# Side-chain swaps in an antibody Fv against a lipoyl-binding domain-containing protein

The starting design is an antibody Fv, a paired heavy-chain and light-chain variable domain. Its target is a lipoyl-binding domain-containing protein from Candidatus Buchananbacteria, or possibly one domain of it.

Target sequence: MIGQQGNFIWAIIPRYKRKVRPAPSSGKFIPRRQLLEPVAEKDIVAELIGADEKHELISAQWTGVVLTIAPPSQMQAGQKMYTIGIPV

Starting design: VH: QVQLVQSGAEVKKPGASVKLSCKASGFTFKRSVISWVRQAPGQGLEWMGEILMALGSTNYAQKFQGRVTITADTSTSTAYMELSSLRSEDTAVYYCARNLVGQDSETDRIYLLGLDSWGQGTLVTVSS VL: DIQMTQSPSSLSASVGDKVTITCHASQGISSFLAWYQQKPGKAPKPLIYAASNLASGVPSRFSGGGSGADYTLTISSLQPEDFATYYCQQLYISPWTFGQGTKVEIK

Modelled complex:
């Protein structure tokens, strides 16, 4: 992967833990946070709306910074929703 | 409307320090990346460093390492740049600017894409 | 550090001319390149990001292209307000270096 060089996040935050949050079920994904937004544990990060129209609120399991977050989209269970960076 | 308003012009003697401010409005300061760029009279642009607000993390050009300190106060949405041990060649207009941030969803990478909003500039004159 | 070399350093052109400015990087930068316009006494304005994407509010006569280490900024029909100095900047490897500038002057 040639894009590793010059990644600004690696230049600024060389020591962090990356925590990936996969979708717990299939459904329509609605992000509620933006890139580089600080979040605390239990903060709502997204919603997942299943085929049965039930809304599942997705809470942060970690305090950190949103490093990536998917756009509004149809998701499958296990698909990456977002990544939180935790400074070490 | 994105706006960056910088502090006023400074006149300094060699060996002194200067601390410039850059007040932001019209965007979420806490999730921004603010950069500092200078331009000596009649010369091109020179990147000095940046701060990632979310973590308070800084990155400096090696040329300025040890002389530059970039900080921020998120409660006032203000970034600061301090340059120490000033010399006549530090005479320049100093700009703050916001970096455009993108993501690569496949690699979990955040990228800087360019300075999409600039302050008006602050002239610092260093003379004996 | 990645060196950015612009060509030409200056040029004279008339309103309506097509103008092309090049920017050469000392290594490939994978399209992590921005272009800026600066008029005397003013802060730079963003023109192009990621080599080819127009910044907000930039007229369509501006376009960017290139890949690898070689990039271009094109003004398809020069207007009176386009007489300025133009800078490229790479955002691939820190420090985020600028080219030396290209001054576009009225003929």
């Amino acid at each position: 992967m040639i894009g590793q060089q010059g990644n600004f996040i690696w230049a600024i935050i060389p020591r962090y833990k990356r925590k990936v949050r996969p979708a717990p079920s299939s459904g329509k994904f609605i992000p509620r946070r933006q890139l580089l937004e600080p979040v605390a544990e239990k903060d709502i990060v997204a919603e997942l709306i299943g085929a049965d129209e039930k809304h599942e609120l997705i809470s942060a399991q970690w305090t950190g910074v949103v490093l990536t977050i998917a756009p509004p989209s149809q998701m499958q269970a296990g698909q990456k929703m977002y990544t939180i960076g935790i400074p070490v | 409307q994105v706006q960056l308003v910088q502090s006023g012009a400074e006149v300094k003697k060699p060996g002194a320090s200067v601390k410039l401010s850059c007040k932001a409005s019209g965007f979420t300061f806490k999730r921004s990346v603010i950069s500092w760029v200078r331009q000596a009279p009649g010369q091109g642009l020179e990147w000095m460093g940046e701060i990632l607000m979310a973590l308070g993390s800084t990155n400096y050009a090696q040329k300025f390492q040890g002389r530059v300190t970039i900080t921020a106060d998120t409660s006032t949405s203000t970034a600061y740049m301090e340059l120490s041990s000033l010399r006549s060649e530090d005479t320049a207009v100093y700009y703050c600017a916001r970096n455009l941030v993108g993501q690569d969803s496949e690699t979990d990478r955040i990228y800087l894409l360019g300075l999409d909003s600039w302050g008006q500039g602050t002239l610092v004159t260093v003379s004996s | 550090d990645i060196q950015m070399t612009q060509s030409p350093s200056s040029l004279s052109a008339s309103v309506g001319d097509k103008v092309t400015i090049t920017c050469h990087a000392s290594q490939g930068i994978s399209s992590f390149l921005a272009w800026y316009q600066q008029k005397p006494g003013k802060a730079p304005k963003p023109l192009i990001y990621a080599a080819s994407n127009l910044a907000s509010g930039v007229p369509s006569r501006f376009s960017g292209g290139g890949s690898g280490a070689d990039y271009t900024l094109t003004i398809s029909s020069l207007q009176p307000e386009d007489f300025a100095t133009y800078y490229c900047q790479q955002l691939y490897i820190s420090p985020w270096t600028f080219g030396q500038g290209t001054k576009v002057e009225i003929k």

The heavy chain dominates the starting interface. Its CDR-H1 lies against target Phe8 and the stretch from Gln34 to Glu37, while CDR-H2 covers a hydrophobic patch that includes target Ile12, Ile13 and Val65. The long CDR-H3 reaches from target Phe8 and Leu35 across to Thr68, Lys80 and Thr83. Residues are numbered sequentially along each chain, not by an antibody scheme.

All structures and binding effects here are computed, not measured, and may be mistaken. Each mutant is made from and compared with the parent sequence, meaning the best design up to that point.

## Light-chain I93Q

Relative to the parent sequence, predicted binding is about unchanged with I93Q. In CDR-L3, Ile93 has no lasting contact with the target, and glutamine only grazes target Gln5. Heavy-chain Glu50 also loses its contact with target Ile12. The swap is not kept.

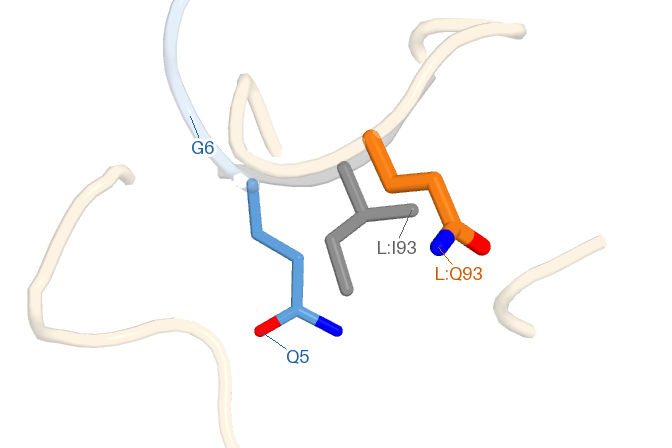
Light-chain I93Q near target Gln5 and Gly6, with the old side chain gray, the new one orange and target residues blue. Throughout, dashed lines are the polar contacts of just the one model drawn; the discussion ignores those that don't recur across predictions.

## Heavy-chain S105F

With the parent sequence as the baseline, S105F greatly raises predicted affinity. Ser105, in CDR-H3, offers only a backbone hydrogen bond to target Lys80. Phenylalanine keeps that bond and settles against target Thr68, Ile69, Ala70, Lys80 and Met81, although heavy-chain Glu50 leaves target Ile12.

The ring probably helps by covering nonpolar surface that serine is too small to reach. This mutant becomes the parent sequence.

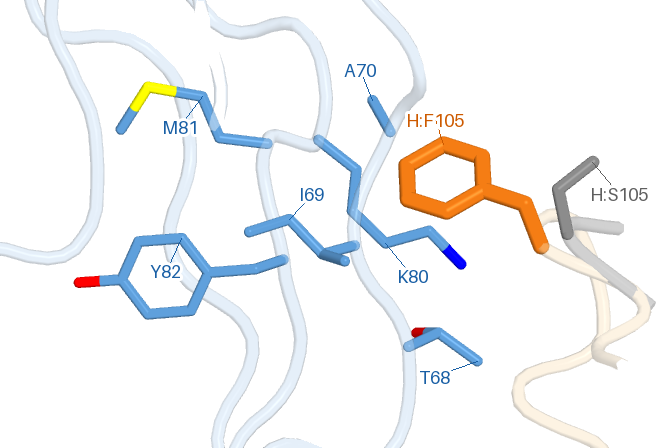
Heavy-chain S105F with target Thr68, Ile69, Ala70, Lys80 and Met81.

## Heavy-chain F105N

With F105N present, the binder's hold is expected to loosen sharply. Asparagine retains the backbone bond to target Lys80 but none of the ring's packing. Added contacts from heavy-chain Arg109 to target Trp10 and heavy-chain Ile110 to target Leu35 do not compensate. A small polar side chain seems a poor match for this patch, and Phe105 stays.

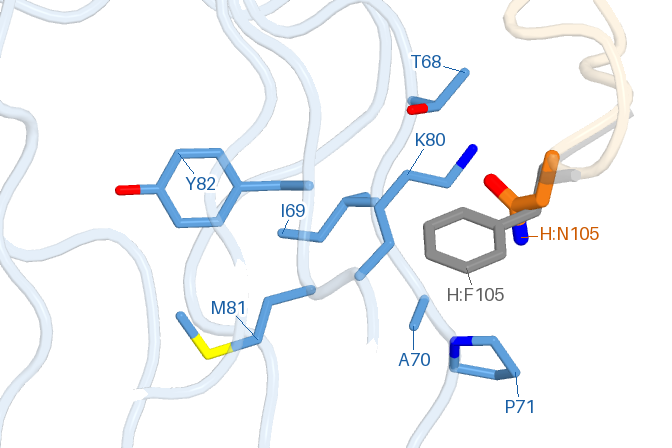
Heavy-chain F105N with target Thr68 to Pro71 and Lys80 to Tyr82.

## Heavy-chain I110L

Modelled binding stays roughly put with I110L. In the parent sequence, Ile110 of CDR-H3 rests on target Ile9, Leu36 and Leu67, and its backbone hydrogen-bonds to target Asn7 and Phe8. Leucine loses those bonds but keeps the packing and adds target Leu35, while heavy-chain Leu55 gains a backbone bond to target Tyr16. One aliphatic side chain appears to serve about as well as the other, and the swap is not adopted.

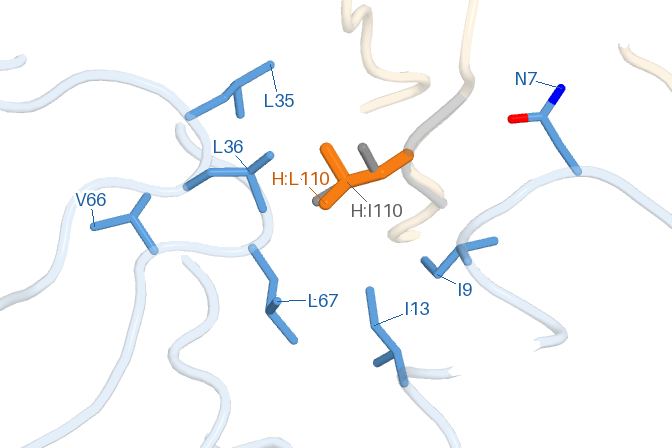
Heavy-chain I110L among target Asn7, Ile9, Leu35, Leu36 and Leu67.

## Heavy-chain I110Y

Compared with the parent sequence, predicted binding deteriorates severely with I110Y. Tyrosine touches target Leu35, Leu36 and Leu67 but gives up Ile9 and the backbone bonds to Asn7 and Phe8. Leucine loses the same bonds at no clear cost, so the likelier problem is that a bulky ring with a polar tip fits this hydrophobic site badly. The parent sequence stands.

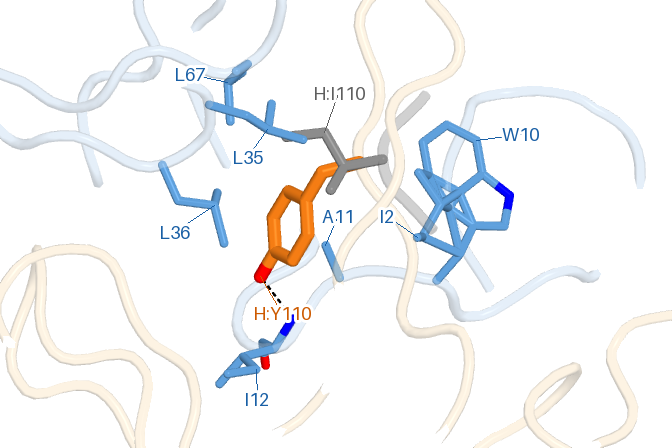
Heavy-chain I110Y with target Trp10, Ala11, Ile12, Leu35, Leu36 and Leu67.

## Heavy-chain D108S

Against the parent sequence, D108S lowers computed affinity. Asp108, in CDR-H3, forms salt bridges with target Arg18 and Lys80 and hydrogen bonds with Thr68 and Thr83. Serine still touches target Arg18 and hydrogen-bonds to Lys80 and Thr83, but the salt bridges and the Thr68 bond are gone. A neutral hydroxyl apparently replaces only part of what a carboxylate does between basic residues. Asp108 is retained.

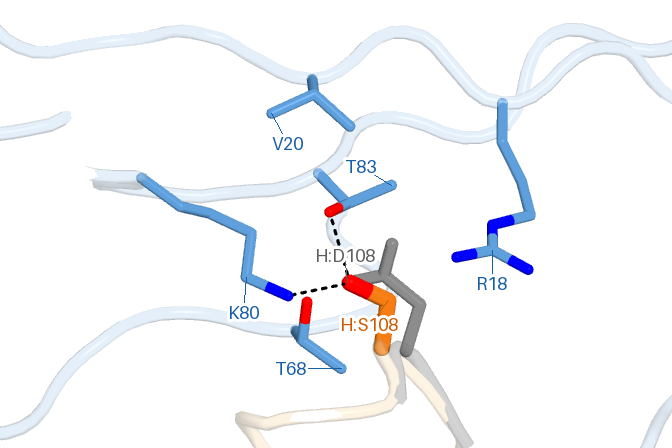
Heavy-chain D108S with target Arg18, Val20, Thr68, Lys80 and Thr83.

## Heavy-chain Q103Y

Once Q103Y is in place, the grip on the target is predicted to weaken greatly. Gln103, in CDR-H3, lies against target Leu35 and Thr68 and hydrogen-bonds to the backbone of Ile69. The tyrosine mutant cannot be placed reliably, so its contacts offer no explanation. Losing a slim, hydrogen-bonding amide is a plausible cause, but only a guess. Gln103 stays.

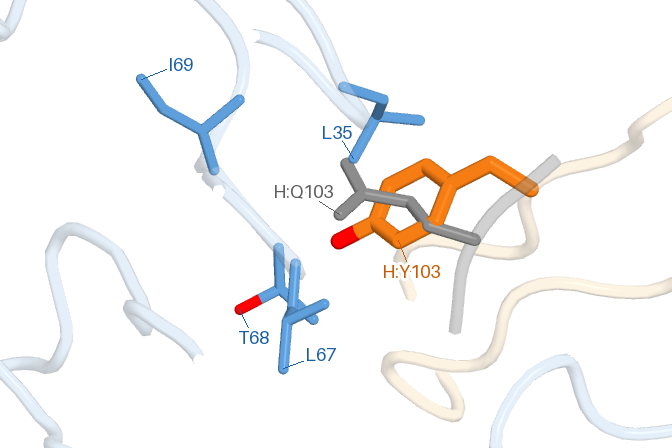
Heavy-chain Q103Y beside target Leu35, Leu67, Thr68 and Ile69.

## Light-chain Y92R

With Y92R, computed binding remains about where it was. Tyr92, in CDR-L3, rests on target Gly6, whereas arginine contacts and hydrogen-bonds to target Gln5. Heavy-chain Ile110 also picks up target Leu35. This looks like an even trade along one target loop, and the swap is not carried forward.

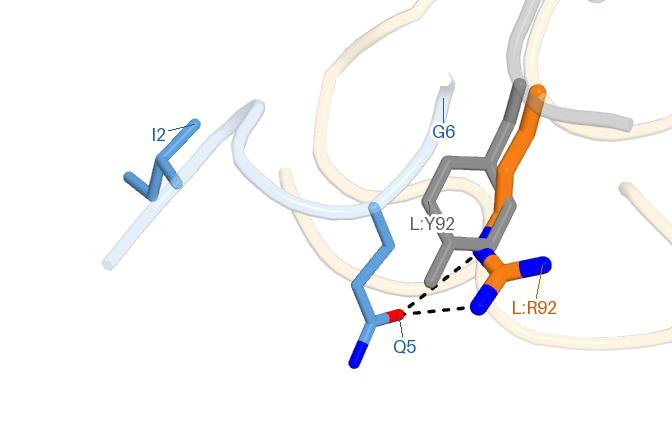
Light-chain Y92R near target Ile2, Gln5 and Gly6.

## Light-chain I93M

For I93M, predicted binding persists at about the level of the parent sequence. Ile93 touches target Gln5 in the current parent, and methionine finds no stable partner. That contact is presumably worth little. Ile93 remains.

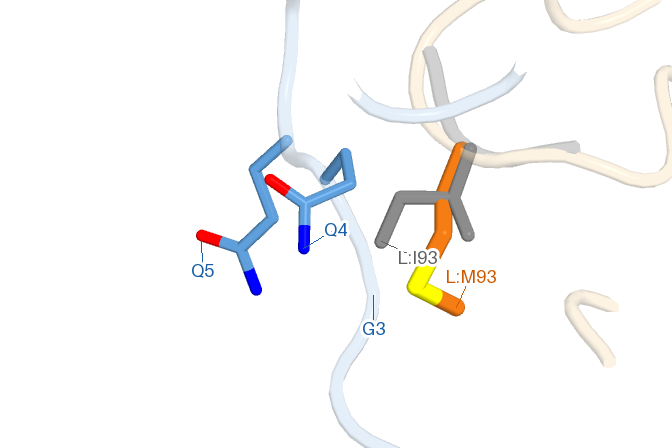
Light-chain I93M near target Gly3, Gln4 and Gln5.

## Heavy-chain D108Y

Taking the parent sequence as the baseline, D108Y lowers predicted affinity steeply. Tyrosine merely leans on target Thr68, without aspartate's salt bridges or hydrogen bonds. Heavy-chain Gln103 also loses its packing against target Thr68, and heavy-chain Phe105 its backbone bond to target Lys80. Besides removing the charge, the large ring seems to unsettle the surrounding loop. The swap is dropped.

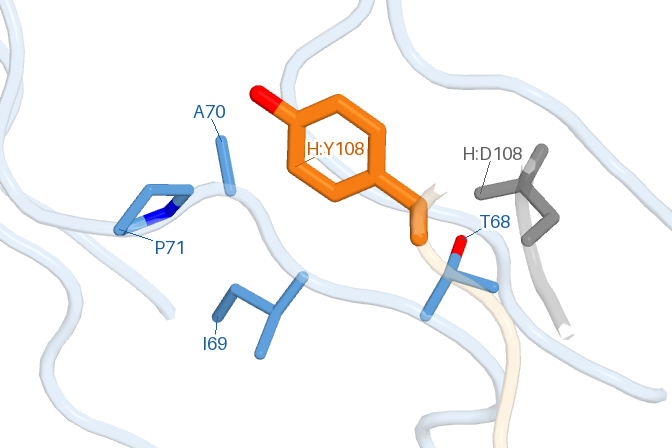
Heavy-chain D108Y, with the old binder laid onto the new pose, beside target Thr68, Ile69, Ala70 and Pro71.

## Heavy-chain A54N

When A54N is present, the binder's hold is expected to loosen. Ala54, in CDR-H2, sits against target Pro38 and Val65. Asparagine keeps these contacts and adds a hydrogen bond to the backbone of target Leu36. Elsewhere, heavy-chain Arg109 gains target Trp10 and light-chain Trp96 gains target Phe8, while light-chain Tyr92 loses target Gly6.

The contacts do not explain the decline. Possibly, stripping water from an amide at this nonpolar spot costs more than the new bond returns. Ala54 stays.

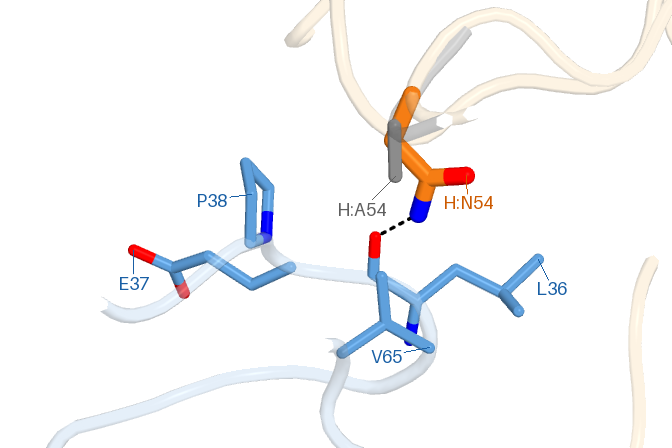
Heavy-chain A54N with target Leu36, Glu37, Pro38 and Val65.

## Heavy-chain I110P

Modelled binding goes up with I110P. Proline gives up isoleucine's backbone bonds to target Asn7 and Phe8, keeps the packing on Ile9, Leu36 and Leu67, and extends it to Phe8 and Leu35. Heavy-chain Glu50 regains target Ile12, and light-chain Trp96 meets target Phe8.

The compact ring probably fits the hydrophobic site well, and it may also stiffen CDR-H3 in a useful shape. This mutant, carrying S105F and I110P, becomes the parent sequence.

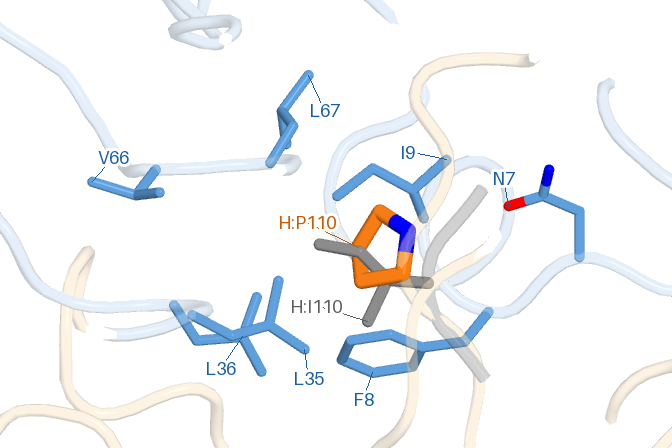
Heavy-chain I110P among target Asn7, Phe8, Ile9, Leu35, Leu36 and Leu67.

## Heavy-chain S57D

Relative to the new parent sequence, predicted binding deteriorates sharply with S57D. Ser57, in CDR-H2, hydrogen-bonds to the backbone of target Ile12. Aspartate instead makes a salt bridge with target Arg15 and a hydrogen bond with Tyr16, which heavy-chain Leu55 now touches too. Meanwhile, heavy-chain Glu50 loses target Ile12, heavy-chain Leu52 and Leu55 lose target Ile13, and heavy-chain Arg109 comes up against the like-charged target Arg18.

The salt bridge seems to come at the expense of more valuable hydrophobic packing. Ser57 is kept.

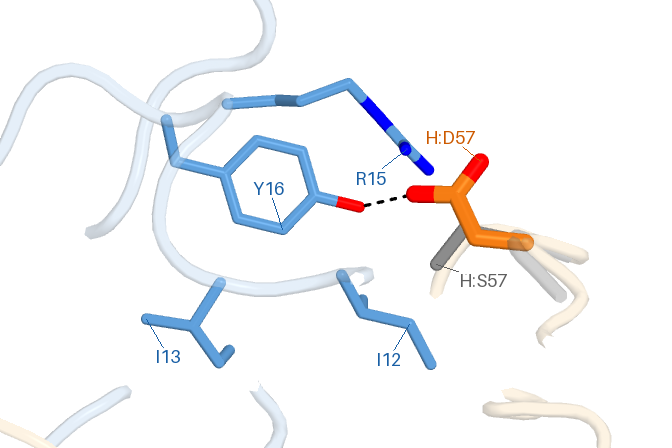
Heavy-chain S57D with target Ile12, Ile13, Arg15 and Tyr16.

## Light-chain I93Y

I93Y keeps computed affinity near the baseline of the parent sequence. Ile93 now just brushes target Gln4 and Gly6, while tyrosine lies against Gly6 and Asn7. Light-chain Phe32 gains target Ile2, but heavy-chain Asp108 loses its hydrogen bond to target Thr68. These changes may be minor or may cancel, and the swap is not taken up.

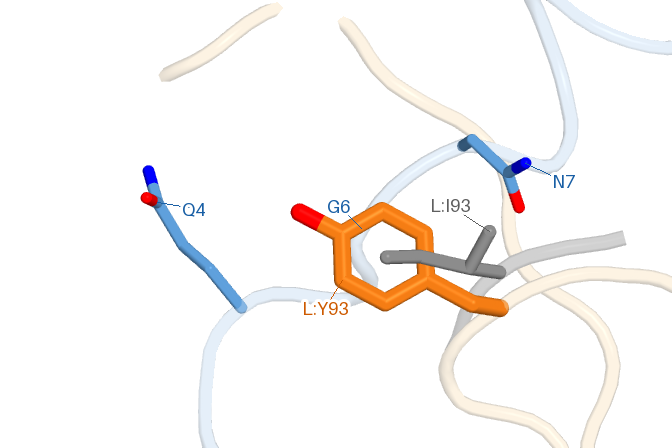
Light-chain I93Y near target Gln4, Gly6 and Asn7.

## Light-chain Y92N

With Y92N in place, the grip on the target is expected to hold about steady. Tyr92 contacts target Gln5 and Gly6 and shares a backbone hydrogen bond with Asn7. Asparagine only skims these residues, which suggests that this target loop contributes little. The parent sequence is unchanged.

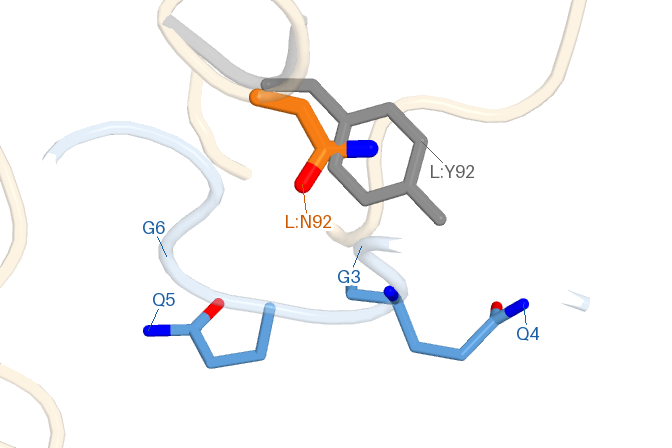
Light-chain Y92N near target Gly3, Gln4, Gln5 and Gly6.

## Heavy-chain F105S

Predicted binding goes down with F105S, which restores the starting residue. The packing on target Thr68, Ile69, Ala70 and Met81 disappears, and serine hardly reaches Lys80. Heavy-chain Asp108 gains packing against that lysine without making up the loss. The ring evidently still matters alongside heavy-chain Pro110, and Phe105 stays.

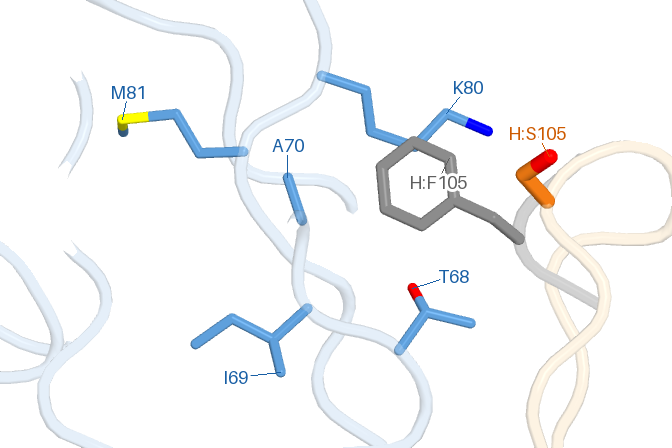
Heavy-chain F105S with target Thr68, Ile69, Ala70, Lys80 and Met81.

## Heavy-chain D108H

Next to the parent sequence, modelled binding is far poorer with D108H. Histidine leaves aspartate's partners, target Arg18, Thr68, Lys80 and Thr83, and lies on Ile69, Ala70 and Pro71. Heavy-chain Val101 loses target Leu35, and heavy-chain Gln103 and Phe105 lose target Thr68. As with tyrosine, a ring with no negative charge appears to displace the loop. Asp108 remains.

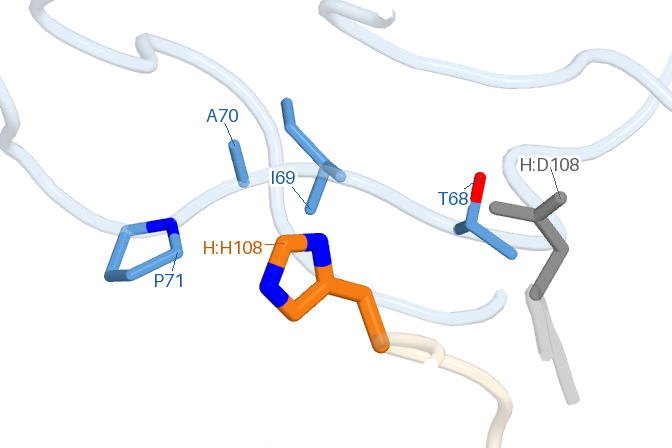
Heavy-chain D108H, with the old binder laid onto the new pose, beside target Thr68, Ile69, Ala70 and Pro71.

## Heavy-chain D104T

With the parent sequence as the reference, D104T lowers predicted affinity. Aspartate and threonine alike only graze target Thr68 from this CDR-H3 position, so direct contacts do not account for the result. However, heavy-chain Phe105 loses target Met81, and heavy-chain Asp108 loses its packing and salt bridge with target Arg18 while gaining packing on Lys80. Heavy-chain Arg109 also ends up near the positive charge of target Arg18. Asp104 may help position its neighbors, and it is kept.

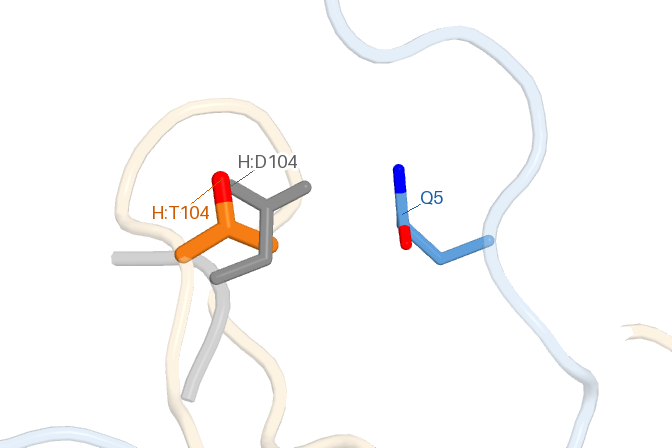
Heavy-chain D104T, with target Gln5 drawn.

## Heavy-chain S105F with I110P

The best design overall carries heavy-chain S105F and I110P with the original light chain. It is predicted to bind far better than the starting design, and its interface is modelled with confidence.

Final design: VH: QVQLVQSGAEVKKPGASVKLSCKASGFTFKRSVISWVRQAPGQGLEWMGEILMALGSTNYAQKFQGRVTITADTSTSTAYMELSSLRSEDTAVYYCARNLVGQDFETDRPYLLGLDSWGQGTLVTVSS VL: DIQMTQSPSSLSASVGDKVTITCHASQGISSFLAWYQQKPGKAPKPLIYAASNLASGVPSRFSGGGSGADYTLTISSLQPEDFATYYCQQLYISPWTFGQGTKVEIK

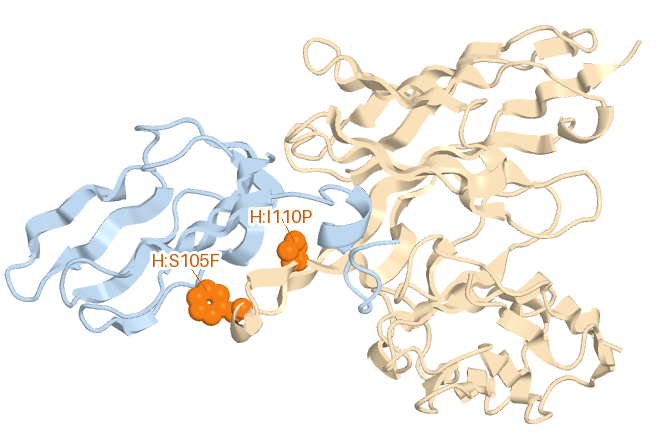
The whole final complex, with the target pale blue, the binder pale orange and the side chains from heavy-chain S105F and I110P as orange spheres.

The predictions favor an interface anchored by heavy-chain CDR-H3. Position 105 does best with phenylalanine spread over target Thr68 to Ala70, Lys80 and Met81. Heavy-chain position 110 suits a compact nonpolar residue against target Ile9, Leu36 and Leu67, with proline ahead of isoleucine and leucine comparable to isoleucine. Heavy-chain Asp108 supplies a short acidic side chain between target Arg18 and Lys80. Heavy-chain Gln103 and Asp104 are each preferred to the one alternative tried.

In CDR-H2, the predictions favor small side chains, with heavy-chain Ala54 against target Pro38 and Val65 and heavy-chain Ser57 bonded to the backbone of target Ile12. Light-chain positions 92 and 93 tolerate every swap tried and gain nothing clear from any.

The heavy-chain changes to avoid, by these predictions, are small polar residues at 105, aromatic rings at 103, 108 or 110, and loss of the charge at 108. A new hydrogen bond or salt bridge is not enough to improve predicted binding, particularly where it displaces hydrophobic packing on target Ile12 and Ile13.